Mutating a minibinder against a TetR/AcrR family regulator

The surface covered by the binder was mostly helical, with a hydrophobic patch bordered by charged side chains, and it extended to the target's N-terminal segment. The target was a TetR/AcrR family transcriptional regulator from Bacteroidota, possibly one domain of it. All structures and binding outcomes described here came from computational prediction, not from experiment.

Target sequence: MKKAMNCFPSQSTEERIKEAARQVFLEKGFDGATSRDIAEAAGINIALTNYYFRSKEKLFVTIFEEITEFFFTGMSAILNKPISLREKIAELIEHDFRMLRENPRLINFILNEVHRNPERMGKMIGLQKVLHHSMLDEQVQREVRQGTIRPISSMHLMTMMVSNIHFLFVSKPMTTQIWNMTEDEFTKFADAHKNLVIDMVTNYLFESEKA

The starting binder had three helices and 63 residues: GKRKFTFKEQYSLIRIFVRYLKKGGNPEDVFQKFKDYLSKNADDEDYKILLQMAKYFIIKYKN

The predicted pose of the binder on its target:
């Protein structure tokens, strides 16, 4: 992967520090991360780290905005695809599930910052939602008018889809302890559960249609 | 061959693309190189998503 992009300039010291900080913040959160953790992960001394980033808070805000922009831009790409609503529901749930399975701490990372600084999320999410609502909302409204799905708002549909996947990963530490699950057992459970969420949403909206 | 990318791979690719845009790379050239890489290595689903994300970032940083 990195070799295929080798026509691009090499990574600066600042970019190396940001990449290391991303890993540390995702693993340990804002409060748990130290400048020493970041310096060690980047392979540089702490004095040089402090030179490029004067405060942990500023570095965290930069990383948080980059991660959340990536997350919502990826979701937006699916929401705006010219595909059927049924296909879009499955693709959105699948995408969200895969992102969180591969990075189970991602949703807690986002939610912790929402609780710390709700205004920051409102500004970023508000802009993304304005850009997205035009296609998904029009699609949902059209299907409702045509009677091909149950009446529902695009906001309720989005909430229904993402909450069921997000809670699966938020609750993972509780679920694995209650049911004595290994990592492999949770993985199998989670994959099966993702398919149940797709079925649940699809069946609710479309009802059992005749072949 | 073409394959499904992990979240980390997708994130890294997008960060590399954005970095070159921000460093003053010609947007059309950077996009075409990114598109060429994806066309050879990404499955159809990832190709479409990552290209759409790249277009968003061009608009944000260069237009």
């Amino acid at each position: 992967m990195k070799k295929a992009m080798n026509c691009f300039p090499s990574q600066s010291t600042e970019e190396r520090i940001k990449e290391a900080a991303r890993q540390v913040f995702l693993e340990k959160g804002f409060d748990g991360a130290t400048s020493r953790d970041i310096a060690e992960a980047a392979g540089i001394n702490i004095a040089l780290t402090n030179y490029y980033f004067r405060s942990k808070e500023k570095l965290f805000v930069t990383i948080f905005e980059e991660i959340t922009e990536f997350f919502f831009t990826g979701m937006s790409a699916i929401l705006n695809k010219p595909i059927s609503l049924r296909e879009k529901i499955a693709e959105l749930i699948e995408h969200d599930f895969r992102m969180l399975r591969e990075n189970p701490r991602l949703i807690n990372f986002i939610l912790n910052e929402v609780h710390r600084n709700p205004e920051r999320m409102g500004k970023m999410i508000g802009l993304q939602k304005v850009l997205h609502h035009s296609m998904l909302d029009e699609q949902v409204q059209r299907e409702v008018r045509q009677g091909t799905i149950r009446p529902i708002s695009s906001m309720h549909l989005m909430t229904m889809m993402v909450s069921n996947i997000h809670f699966l990963f938020v609750s993972k530490p509780m679920t694995t302890q209650i049911w004595n699950m290994t990592e492999d057992e949770f993985t199998k459970f989670a994959d099966a559960h993702k398919n149940l969420v797709i079925d649940m949403v699809t069946n609710y909206l479309f009802e059992s249609e005749k072949a | 061959g073409k394959r499904k990318f992990t979240f980390k791979e997708q994130y890294s690719l997008i960060r590399i693309f954005v970095r070159y845009l921000k460093k003053g790379g010609n947007p059309e050239d950077v996009f075409q190189k990114f598109k060429d890489y994806l066309s050879k290595n990404a499955d159809d689903e990832d190709y479409k998503i990552l290209l759409q994300m790249a277009k968003y970032f061009i608009i944000k940083y260069k237009n």

Each variant was compared with the baseline, the best design up to that point. Mutations came in pairs, so their separate effects were usually uncertain.

The first variant put isoleucine in place of Gln10 and leucine in place of Tyr11, in the binder's first helix. Both original residues touched target Phe70, and Tyr11 also reached Arg22 and Ile67. The modelled interface deteriorated sharply. No reliable binding arrangement emerged, so any explanation was tentative, but leucine may have been too small to span the surface the tyrosine covered.

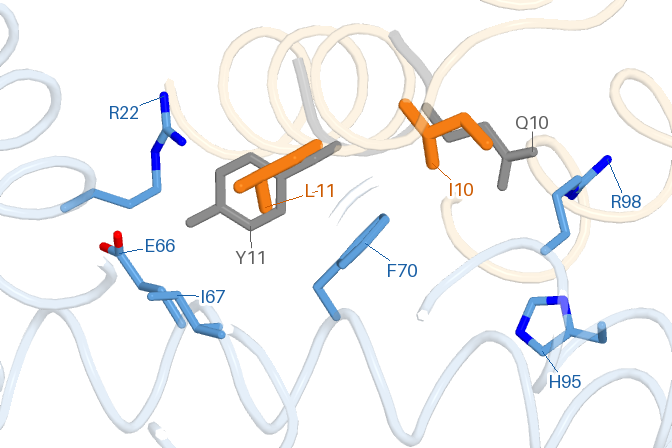
Leucine for Tyr11 and isoleucine for Gln10 near target Arg22, Ile67 and Phe70, with old side chains gray, new ones orange and target residues blue. Dashes in these pictures mark polar contacts in a single prediction; the description keeps to bonds found in a majority of the models.

Next came tyrosine in place of Phe5 and valine in place of Phe7. Binder Phe5, in a loop, hydrogen-bonded through its backbone to target Arg98, while Phe7 lay against Phe70, Met99, Glu102, Asn103 and Leu106. This variant came out far behind in the prediction. The binder could not be placed with confidence, perhaps because valine filled too little of that site.

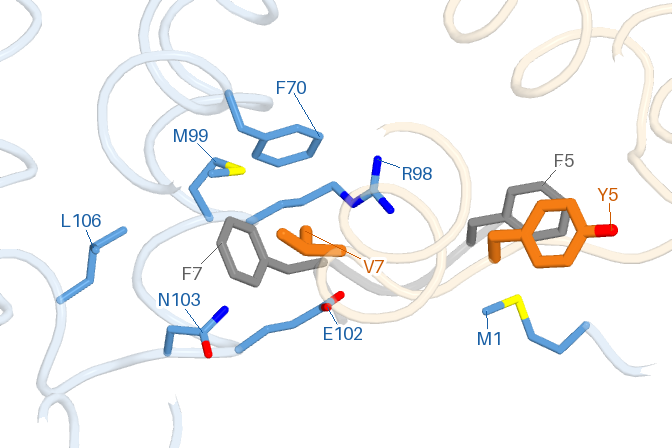
Valine for Phe7 and tyrosine for Phe5 near target Phe70, Arg98 and Met99.

Tryptophan in place of Thr6 was paired with valine in place of Tyr20. The threonine touched target Glu102; the tyrosine rested on Phe8 and Pro9 and hydrogen-bonded to the Phe8 backbone. Predicted affinity was lower. Tryptophan still met Glu102, but valine kept only the Phe8 contact, suggesting a cost to shortening this side chain.

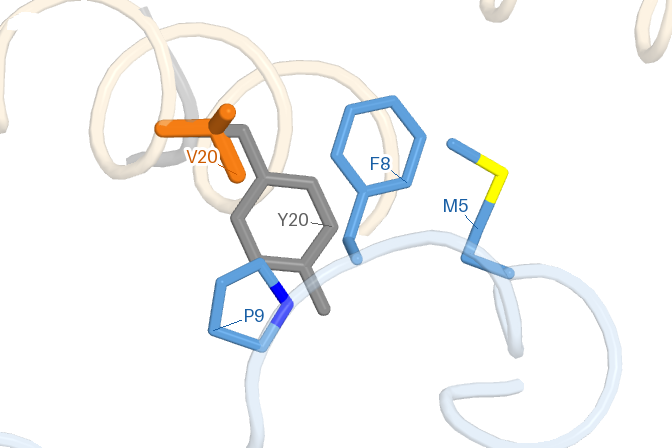
Valine for Tyr20 beside target Phe8 and Pro9.

Another variant had tyrosine in place of Phe7, the ring beside target Phe70 and Met99, and glutamate in place of Lys48, which had no stable contact. The modelled interface improved, and both mutations entered the baseline. Tyrosine kept the old contacts except Leu106, and its hydroxyl may have suited the site's polar rim. Elsewhere, binder Arg19 gained a salt bridge to target Glu15, while some contacts with the N-terminal segment disappeared.

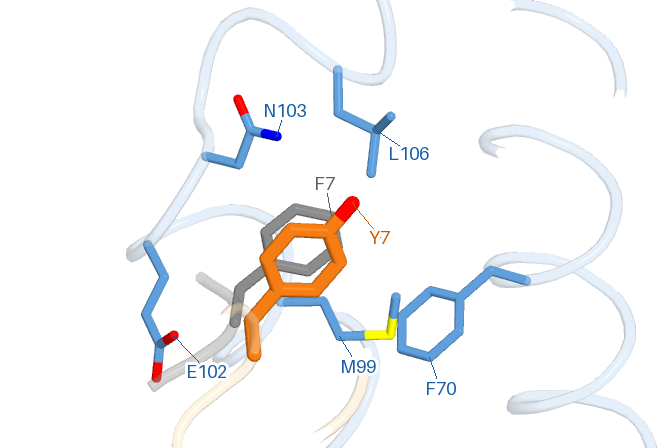
Tyrosine for Phe7 among target Phe70, Met99, Glu102 and Asn103.

Serine then went in place of Ile16, which touched target Phe8, and glutamine in place of Tyr20, which now only grazed Ala4 and Cys7. Predicted affinity was essentially unchanged, and the baseline stood. Both new residues touched Phe8, and glutamine reached Pro9, so this edge seemed to accept polar side chains.

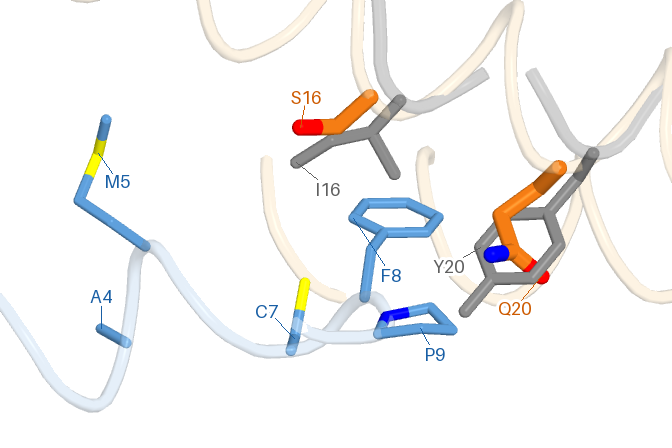
Serine for Ile16 and glutamine for Tyr20 near target Phe8 and Pro9.

Isoleucine was tried in place of both Phe5, with its backbone bond to target Arg98, and Glu45, which sat near the like-charged Glu91. The variant came out level in the prediction and was set aside. The backbone bond survived without the ring, and removing the apparent charge repulsion brought no evident gain.

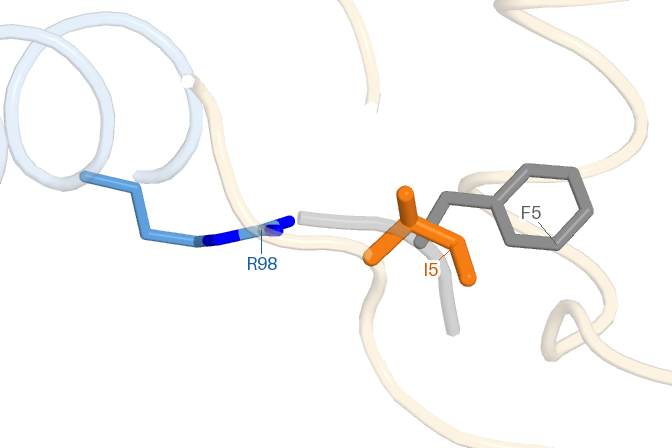
Isoleucine for Phe5 beside target Arg98.

Arginine in place of Lys40, which had no lasting contact, accompanied valine in place of Ile49, a third-helix residue against target Ile78. The modelled interface held steady, and neither was kept. Arginine found no partner, and valine only brushed Gly74, Ala77 and Ile78, implying that close packing here mattered little.

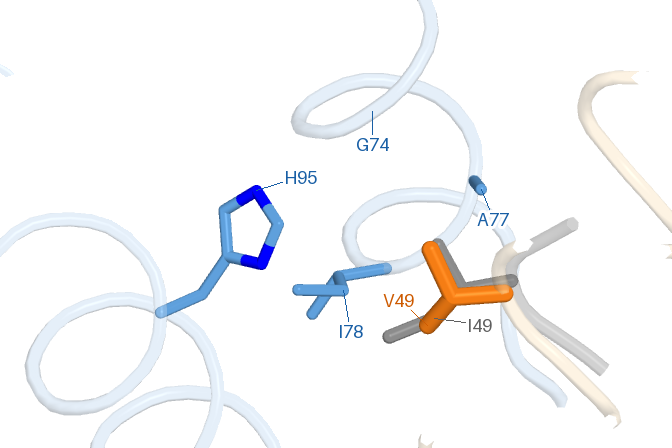
Valine for Ile49 near target Gly74, Ala77 and Ile78.

The following variant had isoleucine in place of Tyr7, beside target Phe70, Met99, Glu102 and Asn103, and tryptophan in place of Phe34, which touched Met5. Predicted affinity stayed about the same, as did the baseline. Isoleucine exchanged Asn103 for Arg98 and kept the backbone bond to Glu102, while tryptophan just skimmed Phe8. Position 7 apparently needed some hydrophobic bulk, but not necessarily a ring.

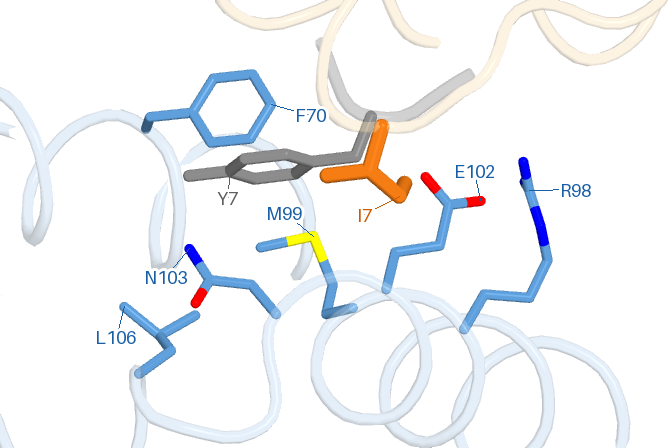
Isoleucine for Tyr7 among target Phe70, Arg98, Met99 and Glu102.

Asparagine in place of Ile49 came with histidine in place of Met53. The isoleucine touched target Ile78, and the methionine lay across Phe70, Thr73 and Gly74. In the prediction, this pair came out behind. Asparagine lost Ile78, while histidine hydrogen-bonded to the backbone of Phe70 and Gly74. Those bonds may not have repaid the cost of bringing polar groups onto a largely nonpolar surface.

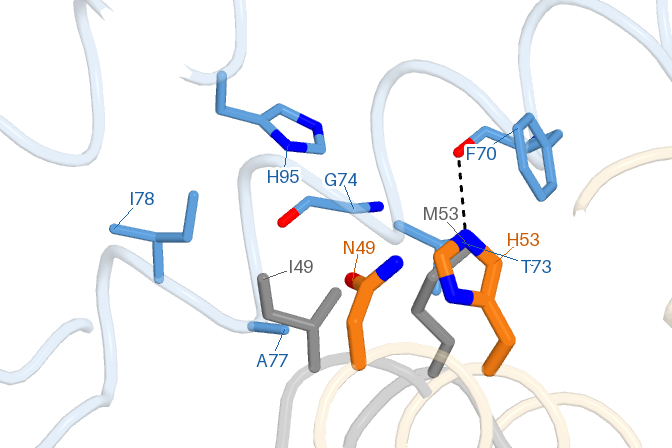
Histidine for Met53 and asparagine for Ile49 near target Phe70, Gly74 and Ile78.

Back in the first helix, tyrosine went in place of Arg15 and valine in place of Ile16. The arginine formed a salt bridge with target Glu66, though near the like-charged Lys18, and the isoleucine touched Phe8. The modelled interface deteriorated. Tyrosine met Glu66 and Phe70 and bonded to the Glu66 backbone, and valine shifted to Met5. Since position 16 had tolerated serine, the lost salt bridge was the likelier cause.

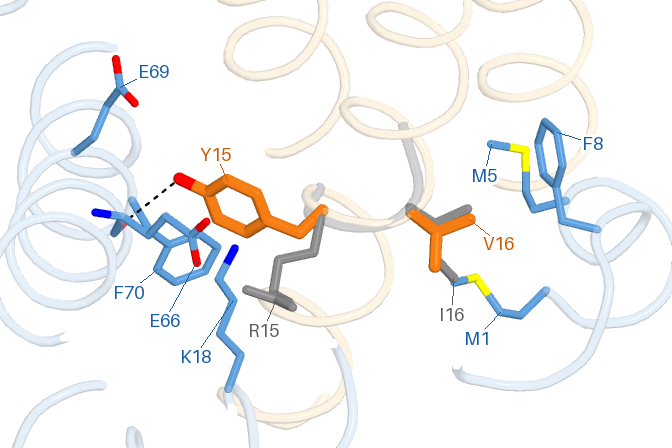
Tyrosine for Arg15 and valine for Ile16 near target Met5, Glu66 and Phe70.

Valine in place of Ile49, next to target Ile78, returned alongside arginine in place of Lys60, which formed a salt bridge with Glu69. Predicted affinity hardly moved, and the baseline remained. Valine again made only glancing contacts, and arginine preserved the bridge, suggesting that either positive side chain would serve.

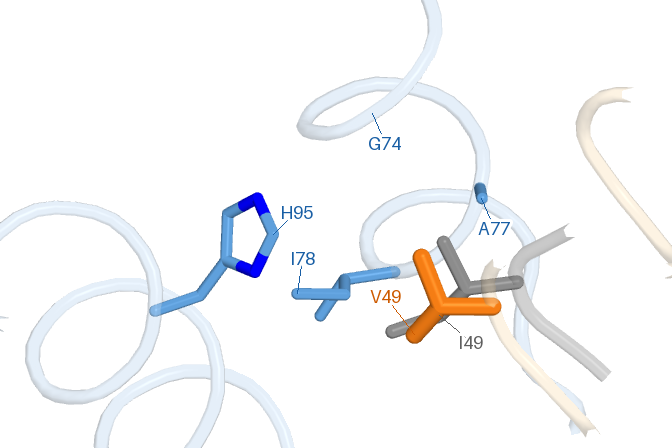
Valine for Ile49 near target Ala77, Ile78 and His95.

Tryptophan in place of Gln10, a neighbor of target Phe70, was combined with tyrosine in place of Met53, over Phe70, Thr73 and Gly74. Predicted affinity was lower. Tryptophan lay against His95 and Arg98 instead, while tyrosine kept methionine's contacts and added hydrogen bonds to the target backbone. Binder Arg15 switched from Glu66 to Glu19, and Tyr11 lost Ile67, so the larger rings may have displaced the first helix.

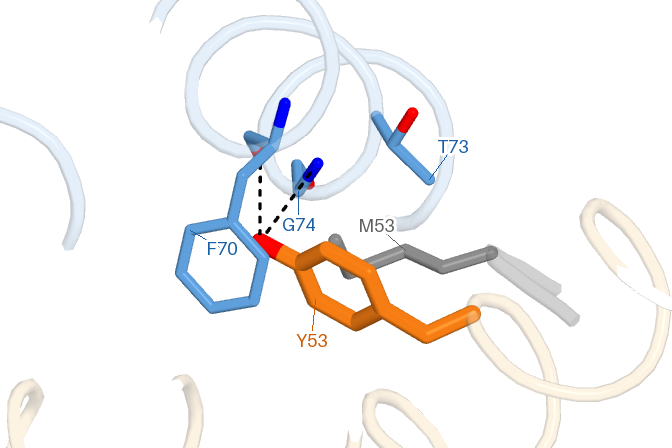
Tyrosine for Met53 against target Phe70, Thr73 and Gly74.

Glutamine in place of Phe5, whose backbone bonded to target Arg98, was tested with tryptophan in place of Met53, on that same patch around Gly74. The variant fell far behind in the prediction. No trustworthy complex formed. Every ring tried at position 53 had accompanied a loss, hinting that flexible methionine fitted better, although glutamine could also have contributed.

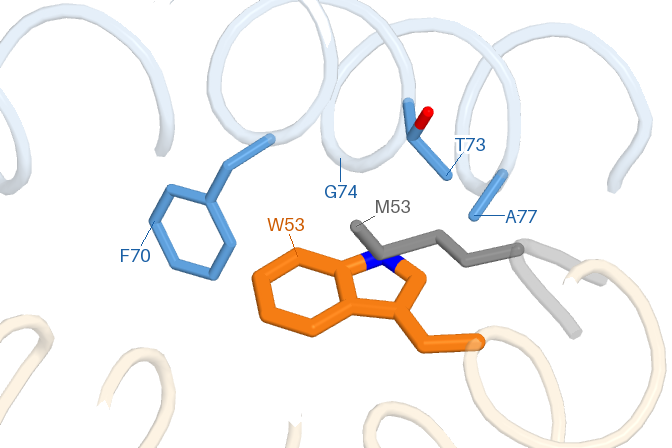
Tryptophan for Met53 near target Phe70, Thr73, Gly74 and Ala77.

Arginine in place of Ser12 and leucine in place of Phe17 changed two first-helix residues that lacked consistent target contacts. Predicted affinity was higher, and both were carried forward. Arginine formed a salt bridge with target Glu19, a plausible source of the gain, while leucine stayed off the interface. Binder Leu13, Arg19 and Lys33 also picked up contacts with the N-terminal segment, though Phe34 lost Met5.

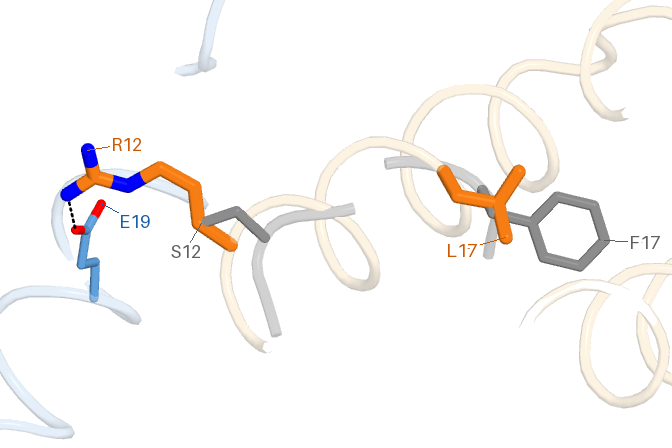
Arginine for Ser12 and leucine for Phe17, with target Glu19.

Isoleucine in place of Gln10, beside target Phe70, was now paired with arginine in place of Tyr37, a second-helix residue resting on Ala4 and Met5. The modelled interface deteriorated greatly. Isoleucine still touched Phe70, but arginine made no stable contact, and binder Arg19 and Lys33 lost their links to Pro9 and Phe8. Removing the ring probably loosened the N-terminal segment, though isoleucine had featured in an earlier loss too.

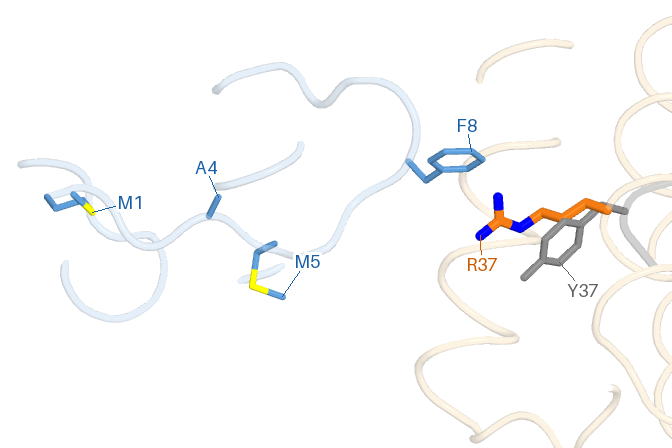
Arginine for Tyr37 near target Ala4, Met5 and Phe8.

Asparagine went in place of Lys8, which only grazed target Gln23 and Glu102, and tyrosine in place of Phe57, which lay against Glu69. This variant came out ahead in the prediction and became the baseline. Asparagine hydrogen-bonded to Arg22 and Asn103 and, through its backbone, to Glu102. Tyrosine kept Glu69 and added a bond to the Phe70 backbone. Either set of bonds could have explained the gain, which came despite binder Gln10 leaving Phe70.

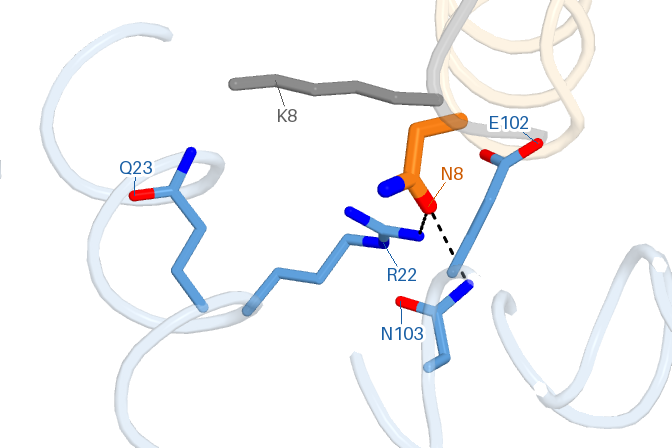
Asparagine for Lys8 among target Arg22, Gln23, Glu102 and Asn103.

That variant was the best overall, carrying Tyr7, Asn8, Arg12, Leu17, Glu48 and Tyr57. Its interface was confidently modelled, and it came out far ahead of the start in the prediction.

Final sequence: GKRKFTYNEQYRLIRILVRYLKKGGNPEDVFQKFKDYLSKNADDEDYEILLQMAKYYIIKYKN

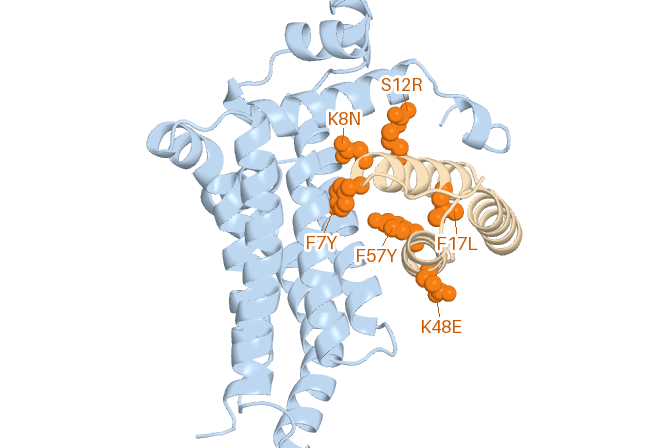
The whole final complex, with the target pale blue, the binder pale orange and side chains that differ from the start as orange spheres.

The predictions favored hydrophobic cover of target Phe70 by binder Tyr7, Tyr11, Ile14 and Met53, with isoleucine also acceptable at position 7. They favored Tyr37 against the N-terminal segment, and hydrogen-bonding side chains at positions 8 and 57. Positive residues suited the acidic border: Arg15 at target Glu66, Arg19 at Glu15, lysine or arginine at position 60 facing Glu69, and Arg12 at Glu19, although that last pair touched without a salt bridge in the final model.

With the caution that no mutation was tested alone, the predictions argued against rings at position 53, valine at 7 or 20, leucine at 11, arginine at 37, isoleucine or tryptophan at 10, and removing the charge at 15. Extra hydrogen bonds accompanied a predicted gain when the existing packing and salt bridges largely survived, but did not by themselves make a design better.